# Fitting a nanobody to a plasmid stabilization protein

## The starting complex

The target was a plasmid stabilization protein from Bacteroidota, possibly one domain of it. The binder was a nanobody of 123 residues, numbered here sequentially along the chain. No laboratory binding data support what follows: the structures and the affinity outcomes alike are computed predictions.

Target sequence: MAQNTIIWTQTASKQLREVLSFWNKRTHSNRFSNKLLDKIDQRLTLVASFPLEHPQTSLPEVRVAAMNHYSLFYKVKEGRIIIIAFWDNRQDPKKLLDILK

Starting nanobody sequence: QVQLVESGGGLVQAGGSLRLSCAASESNIILFTMGWFRQAPGPEREFVATISASGSKTYYRNSVKGRFTISRDNAKNTVYLQMNNMKPEDTAVYYCAATGSPARGRPSEYQYWGQGTQVTVSS

Structure prediction before any mutation:
Amino acid sequence: MAQNTIIWTQTASKQLREVLSFWNKRTHSNRFSNKLLDKIDQRLTLVASFPLEHPQTSLPEVRVAAMNHYSLFYKVKEGRIIIIAFWDNRQDPKKLLDILK
Amino acid sequence: QVQLVESGGGLVQAGGSLRLSCAASESNIILFTMGWFRQAPGPEREFVATISASGSKTYYRNSVKGRFTISRDNAKNTVYLQMNNMKPEDTAVYYCAATGSPARGRPSEYQYWGQGTQVTVSS
């Protein structure tokens, strides 16, 4: 199968943009946020190539690709990979369940 | 959803230069891989250049390498294609495209497309 198309939900997009904005403001630079984007790019390359090889969560059809302090939660549907959350692993897990429901 | 609008197309003499812009609206492009494609008369939409979300990685079609430069200004939500030393074979409609995937030169990897801007290179 050719590489799957990756689609970001509004929720996941907002989460990523908030993290990038946070680090830009905190560090007074875009260096960290650009490095994070490069790491996300690398991780998404693996997800696109091997979408079913990342661990499933306890929620049906939801998989996770971990990246140190962050995780990408996604579903695979009809040749598409849908990023449903970009998550800071240091946050309360109960909040994650609310997002993934 | 991302809406993309290209501008900067027109008529240029061979050896000349032209700069294309792609302004995005409705969504910030910071998370997207951005690309430029072109279509001359014929069925195929041809890869020109791609730039990663951070701007750290760029890829070019061999025939434009060294003449064309893709760049992005995430603060202005805009992607550019600087085209130098233009040749008649560069004549085409140029399209800006975006995807949330790490992508290179396959049109099928791109989800959002502009309407295109005509570039014509006269001899």

The starting nanobody sat across two target helices and a neighboring strand. From CDR1, I30 and L31 packed against the first helix and the strand, reaching L20, L16, S13 and W8, while the backbone of N28 hydrogen-bonded to R17. From CDR2, A53 and S54 lay against L37 on the second helix, and S54 and S56 hydrogen-bonded to D38. CDR3 followed the strand: G100 met W8 through its backbone, S101 and Q111 bonded to the backbone of I6, and R106 reached Q3. Nearby, P102 packed on D41, L44 and T45 of the second helix.

## The CDR1 tip and the CDR3 loop

The first variant carried L31→F + S101→Y. In the parent, L31 packed on the target's W8, S13 and L16, while S101 touched I6 and hydrogen-bonded to its backbone. Predicted affinity for this variant went down sharply. No reliable pose came with it, so its new contacts are unknown. Two bulky aromatic rings may have been hard to fit into surfaces that had held smaller side chains.

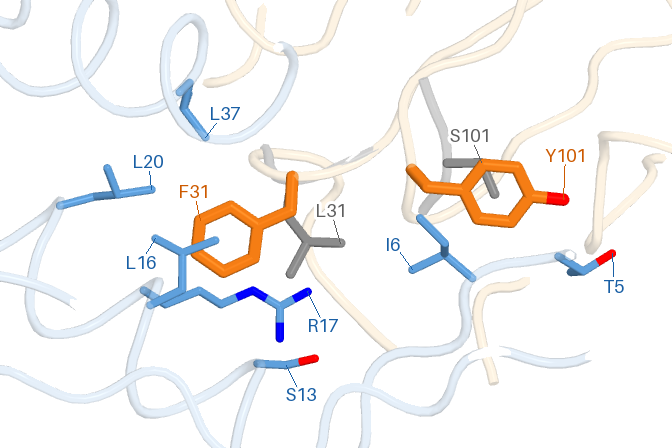
L31→F + S101→Y laid onto the earlier pose, near target residues I6, S13, L16 and L20, with old side chains gray, new ones orange and target residues blue. Each close-up shows one of several predicted models, with close polar atoms joined by dashes; the description keeps to bonds found in a majority of the models.

Next came L31→Q + G100→W. L31 made the apolar contacts just described, and G100 gave a backbone hydrogen bond to W8. It seems, from the prediction, that this variant would bind the target less strongly than the parent. The pose was again too uncertain to read. Polar Q31 was probably a poor match for L31's apolar surroundings, though W100 may have contributed equally.

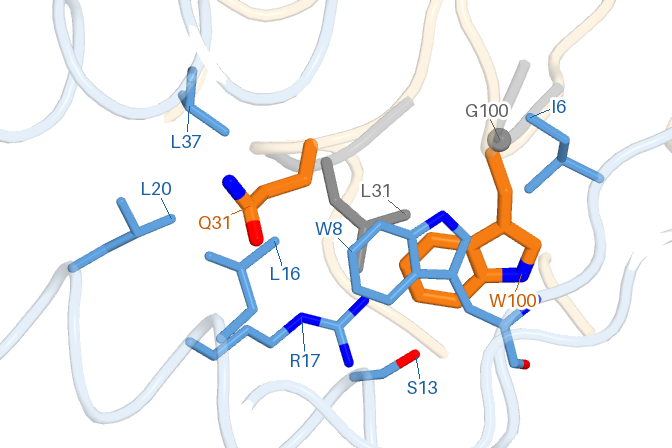
L31→Q + G100→W laid onto the earlier pose, near target residues W8, S13 and L16.

The next variant combined P102→H + Q111→Y. P102 had packed on D41, L44 and T45, and Q111 had packed on T5 while hydrogen-bonding to the backbone of I6. P102→H + Q111→Y vs. the parent, in predicted binding: a large advantage to the parent. No dependable contacts emerged for H102 or Y111. One possible cause is the loss of P102's compact, apolar fit, but the pair cannot be separated.

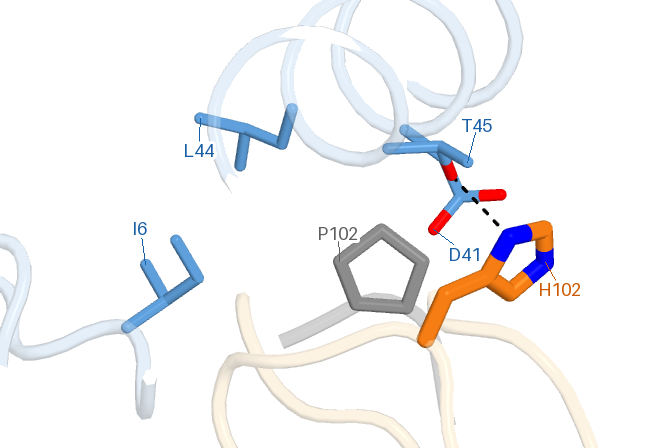
P102→H near target residues D41, L44 and T45.

## CDR2 beside D38

S54→E was tested alone. S54 packed on N34 and L37 and hydrogen-bonded to D38, all on the target's second helix. In the model, the target associated far less readily with the S54→E variant than with the parent. The new side chain had no well-defined position, but the likely problem is simple: E54 would place a negative charge beside the negative charge of D38.

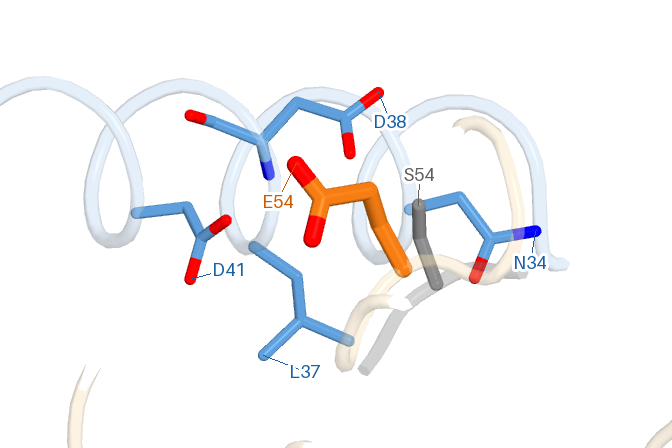
S54→E laid onto the earlier pose, near target residues N34, L37, D38 and D41.

## CDR1 and CDR3 around W8

I29→W + S101→M followed. I29 had no steady contact with the target, whereas S101 packed on I6 and hydrogen-bonded to its backbone. With both mutations installed, the nanobody was expected to prove a superior binder, and this variant became the parent. W29 made light contact with a patch from W8 to R17, and M101 packed on T5 and I6. The pose also shifted, bringing I30 against W8, S13, L16 and R17. Added apolar surface may have helped, but neither mutation was isolated.

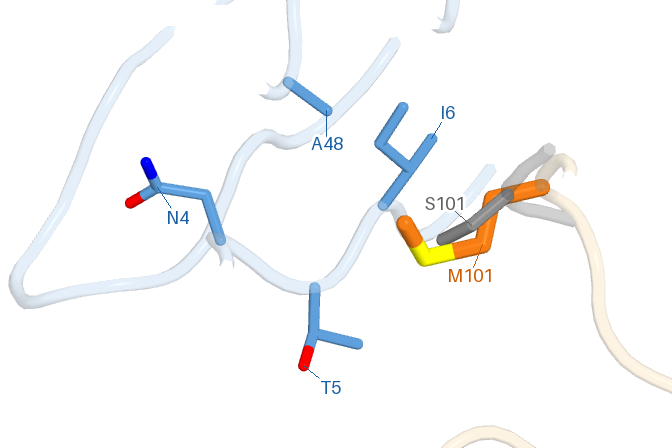
S101→M near target residues N4, T5, I6 and A48.

In the new parent, I30→F was tried alone, at the residue now resting on W8, S13, L16 and R17. Predicted affinity for the I30→F variant went down by a large margin. F30 packed on L16, R17 and L20, but the pose moved and neighboring F32 lost W8, L37 and I40. The larger, rigid ring probably disturbed the surrounding packing.

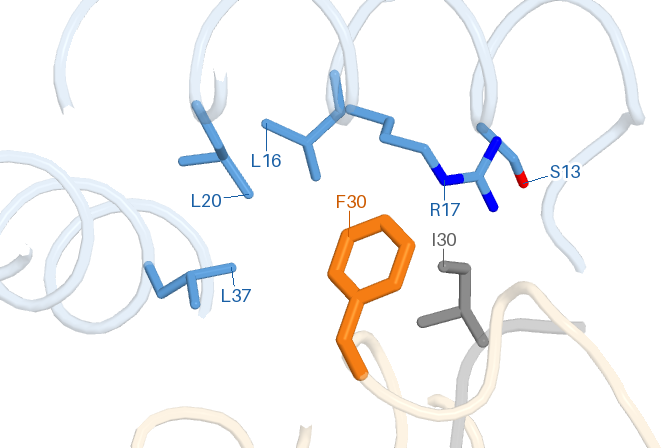
I30→F with the old binder laid onto the new pose, near target residues S13, L16, R17, L20 and L37.

G100→N then changed the CDR3 glycine whose backbone hydrogen-bonded to W8. It seems that the G100→N variant would bind the target less strongly than the parent, according to the prediction. Yet N100 kept that hydrogen bond and added packing on W8, while P102 gained T45. The contacts do not explain the decline.

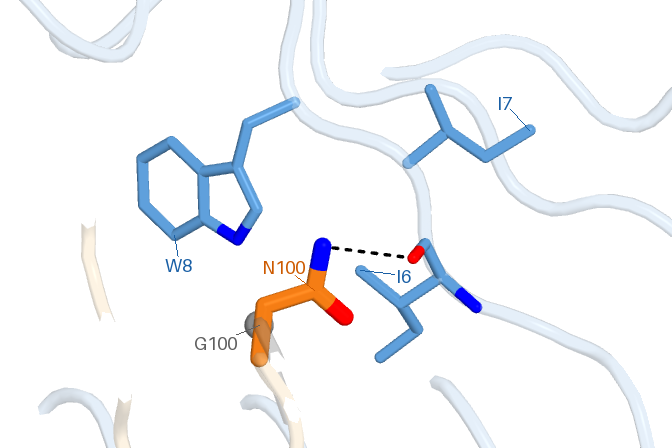
G100→N near target residues I6, I7 and W8.

W29→Q + I30→E returned to CDR1. W29 lightly touched W8, T9, Q10, S13 and R17; I30 packed on W8, S13, L16 and R17. W29→Q + I30→E vs. the parent, in predicted binding: advantage to the parent. Q29 hydrogen-bonded to the backbone of W8, and E30 gained a hydrogen bond to S13 and a salt bridge with R17. These polar gains were apparently not enough, perhaps because a charged group sat poorly among W8 and L16.

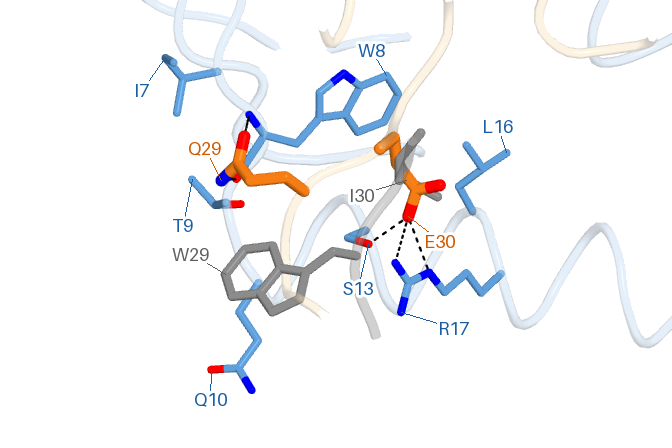
W29→Q + I30→E near target residues W8, Q10, S13, L16 and R17.

The next pair was I30→M + F32→I. I30 still had its four contacts, while F32 packed broadly on W8, L16, L37, I40, D41 and L44. The target was modelled as associating more readily with this variant than with the parent, so both mutations were carried forward. M30 kept W8, S13 and L16, and its backbone hydrogen-bonded to S13, as did that of N28. I32 kept only W8 and L44. Flexible, apolar methionine may have suited this patch, but the gain belongs to the pair.

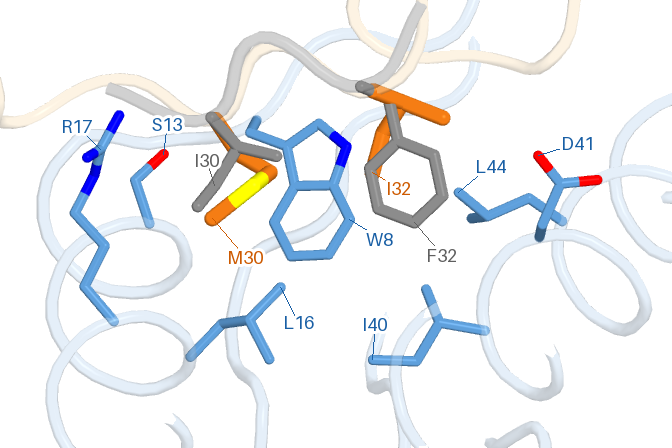
I30→M + F32→I near target residues W8, S13, L16, D41 and L44.

## Across the two helices

S54→W + P102→N altered CDR2 and CDR3 together. S54 packed on N34 and hydrogen-bonded to D38; P102 packed on D41 and L44. With S54→W + P102→N installed, the nanobody was expected to prove a far inferior binder. Neither new side chain could be placed with confidence. W54 was probably too large for a site occupied by serine, although N102 may share the blame.

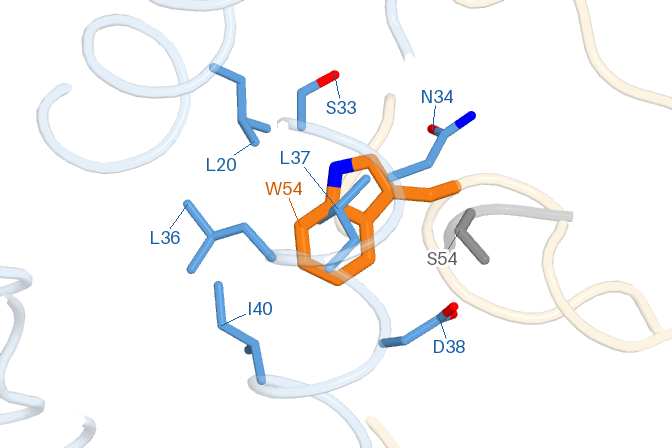
S54→W laid onto the earlier pose, near target residues N34, L37 and D38.

N28→T + M30→I went into CDR1. N28 packed on Q10 and its backbone hydrogen-bonded to S13; M30 packed on W8, S13 and L16 and also made a backbone hydrogen bond to S13. Predicted affinity for this variant went down steeply. T28 had no steady contact, I30 only grazed R17, and W29 and I32 both lost W8. Isoleucine's shorter side chain may have reached the patch less well in this setting.

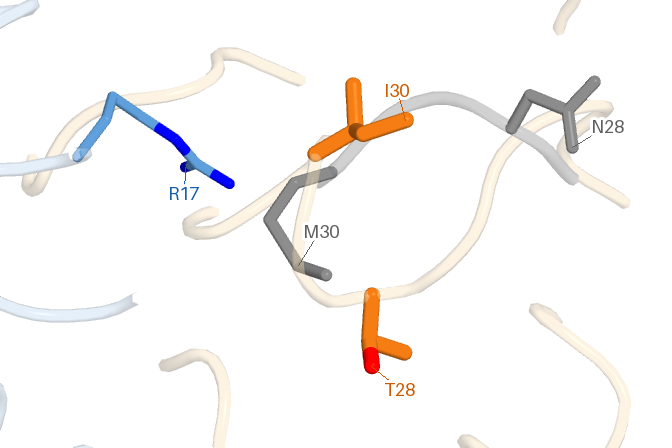
N28→T + M30→I with the old binder laid onto the new pose, near target residue R17.

S27→N + S52→N came next. The backbone of S27 hydrogen-bonded to R17, and S52 lay near D41 with little contact. It seems that this variant would bind the target less strongly than the parent, on the computed evidence. N52 gained a hydrogen bond to D38, but N27 lost its link to R17 and the pose differed. The new polar contact may not have repaid that loss.

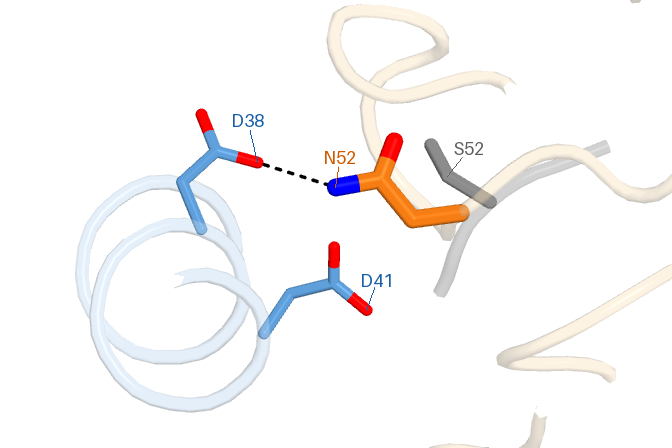
S52→N near target residues D38 and D41.

S52→P + P102→R revisited two of these positions. S52 had its slight contact with D41, and P102 packed on D41 and L44. S52→P + P102→R vs. the parent, in predicted binding: a large advantage to the parent. No trustworthy contacts were available. R102 could in principle attract D41, so charge does not account for the result; its greater size is one possible difficulty.

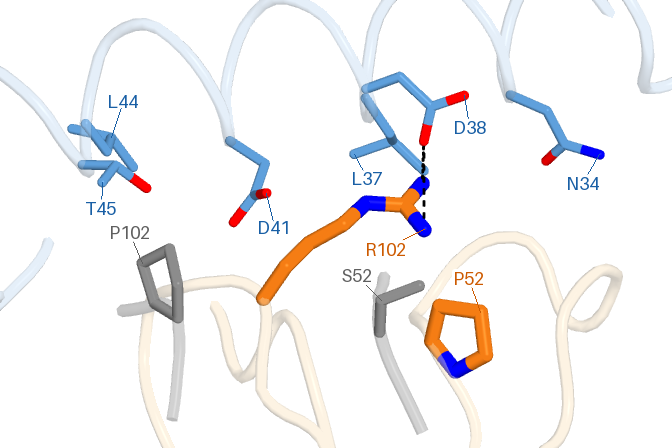
S52→P + P102→R near target residues N34, L37, D38, D41 and L44.

N28→S + Q111→L paired CDR1 with the end of CDR3. N28 packed on Q10 and gave its backbone hydrogen bond to S13, while the Q111 side chain hydrogen-bonded to the backbone of I6. The target was modelled as associating far less readily with this variant than with the parent. The interface could not be resolved, but leucine's side chain cannot form the hydrogen bond that Q111 made.

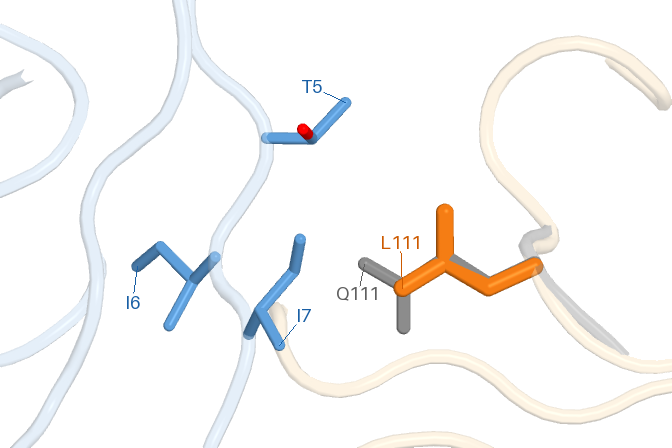
Q111→L laid onto the earlier pose, near target residues T5, I6 and I7.

M30→R + P102→A followed. M30 packed on W8, S13 and L16 with a backbone hydrogen bond to S13, and P102 packed on D41 and L44. With M30→R + P102→A installed, the nanobody was expected to prove a far inferior binder. Its contacts remained undefined. R30 would bring positive charge to an apolar patch beside positively charged R17, a plausible contributor alongside the smaller A102.

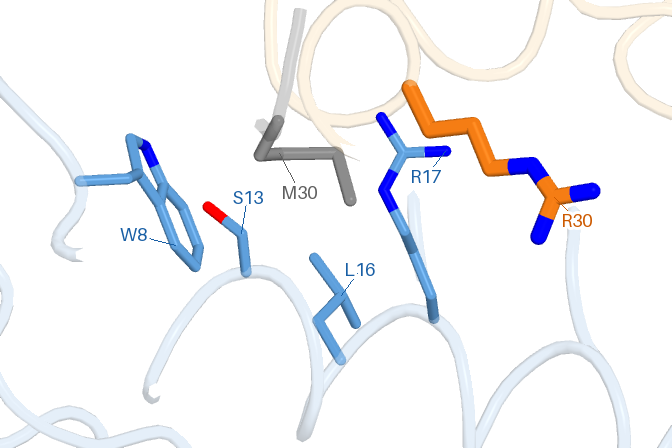
M30→R laid onto the earlier pose, near target residues W8, S13, L16 and R17.

## From the CDR1 tip to the strand

L31→P was a single mutation at a residue that now made only glancing contact with R17. Predicted affinity for the L31→P variant went up, and P31 was carried forward. P31 itself had no steady contact. Around it, M30 gained L20 and L37 and N28 gained K14, although N28 lost its bond to S13 and W29 lost W8 and T9. Proline's rigidity may have favored a loop shape that placed M30 well.

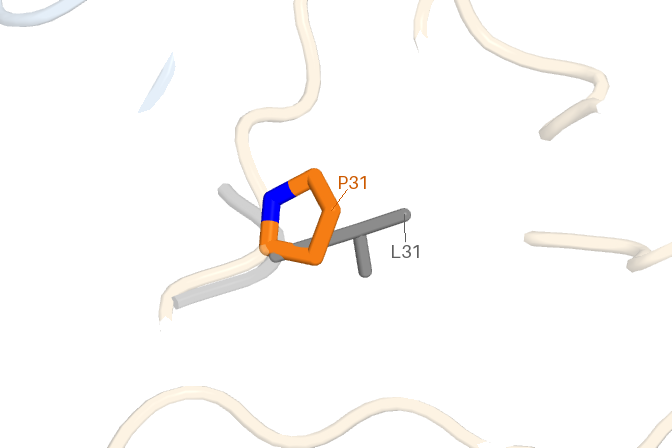
L31→P, with no target residue close enough to be drawn.

N28→S + A53→L was then built on the new parent. N28 packed on K14, and A53 packed on L37. It seems that this variant would bind the target far less strongly than the parent, again as predicted. No clear pose explained why. Serine offers less reach than asparagine, and leucine more bulk than alanine; either change could have mattered.

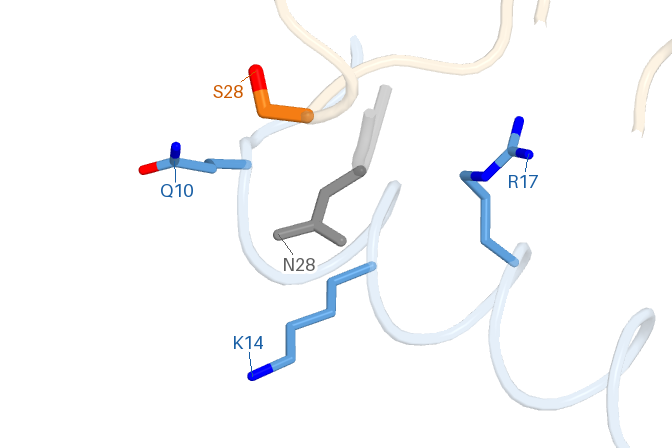
N28→S laid onto the earlier pose, near target residues Q10, K14 and R17.

G100→E returned to the glycine whose backbone hydrogen-bonded to W8. G100→E vs. the parent, in predicted binding: a tie, and the parent was retained. E100 kept that bond, added a side-chain hydrogen bond to the backbone of W8, and packed on I7 and W8. Meanwhile I32 lost W8, S54 lost L37 and Q111 lost T5, so gains and losses may have roughly balanced.

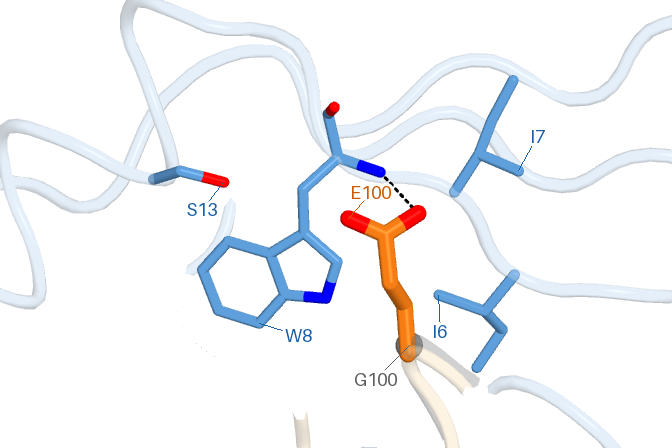
G100→E near target residues I6, I7, W8 and S13.

I32→L + S54→T was tested next. I32 packed on W8 and L44; S54 packed on N34 and L37 and hydrogen-bonded to D38. The target was modelled as associating far less readily with this variant than with the parent. The new contacts could not be determined. Both replacements were chemically conservative, so a slight mismatch in shape is only a tentative explanation.

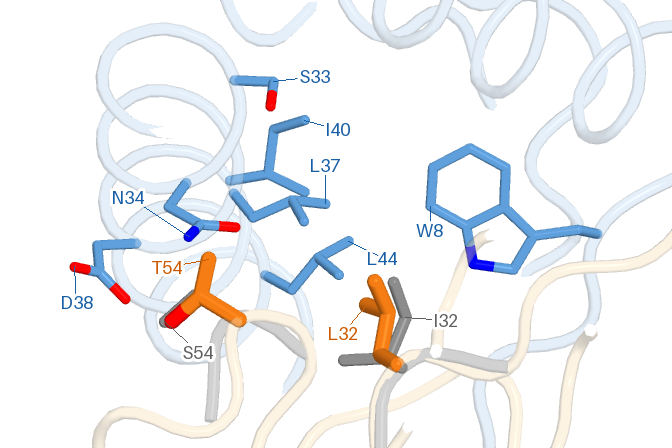
I32→L + S54→T laid onto the earlier pose, near target residues W8, N34, L37, D38 and L44.

## The final complex

The best design was therefore the L31→P variant, carrying I29→W, I30→M, L31→P, F32→I and S101→M relative to the start. Its predicted affinity was far higher than the starting nanobody's, and its interface was modelled with confidence. M30 packed on L16, R17, L20 and L37, while K57 formed a salt bridge with D41. R17 also received hydrogen bonds from the backbones of S27, W29 and N74 and from the side chain of N77.

Final nanobody sequence: QVQLVESGGGLVQAGGSLRLSCAASESNWMPITMGWFRQAPGPEREFVATISASGSKTYYRNSVKGRFTISRDNAKNTVYLQMNNMKPEDTAVYYCAATGMPARGRPSEYQYWGQGTQVTVSS

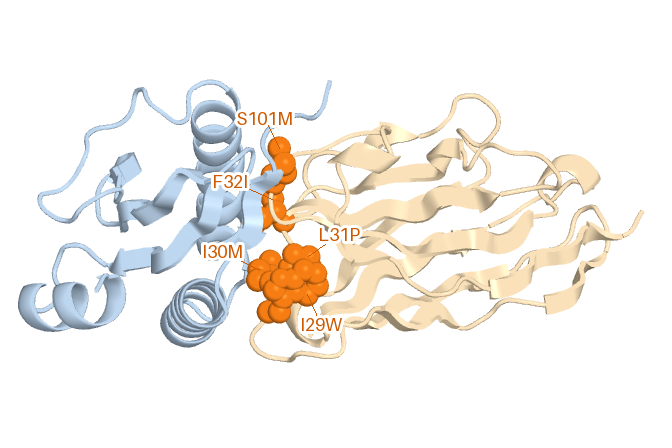
The whole final complex, with the target pale blue, the binder pale orange and the side chains that differ from the start shown as orange spheres.

## What this target wants from a binder

The predictions favor a flexible, apolar side chain at position 30, against L16, L20 and L37. Methionine served best there; phenylalanine alone was strongly disfavored, and glutamate, arginine and a return to isoleucine all lost in pairs. Proline at 31 helped on its own without touching the target. W29 and I32 each arrived with a partner, so their separate value is uncertain.

On the second helix, the predictions favor a small, uncharged, hydrogen-bonding residue at 54, beside D38. Glutamate there failed alone, and tryptophan and threonine failed in pairs. P102 is best kept against D41 and L44: histidine, asparagine, arginine and alanine all lost, though always with another mutation.

Along the strand, M101 suited T5 and I6, again as part of a pair. G100 is a sound default: asparagine was worse alone, glutamate neutral, and tryptophan worse in a pair. Keeping N28 and Q111 is also favored, with the caution that their replacements were never tested singly. Above all, avoid negative charge beside D38, and do not count on an added polar contact to offset disrupted packing elsewhere.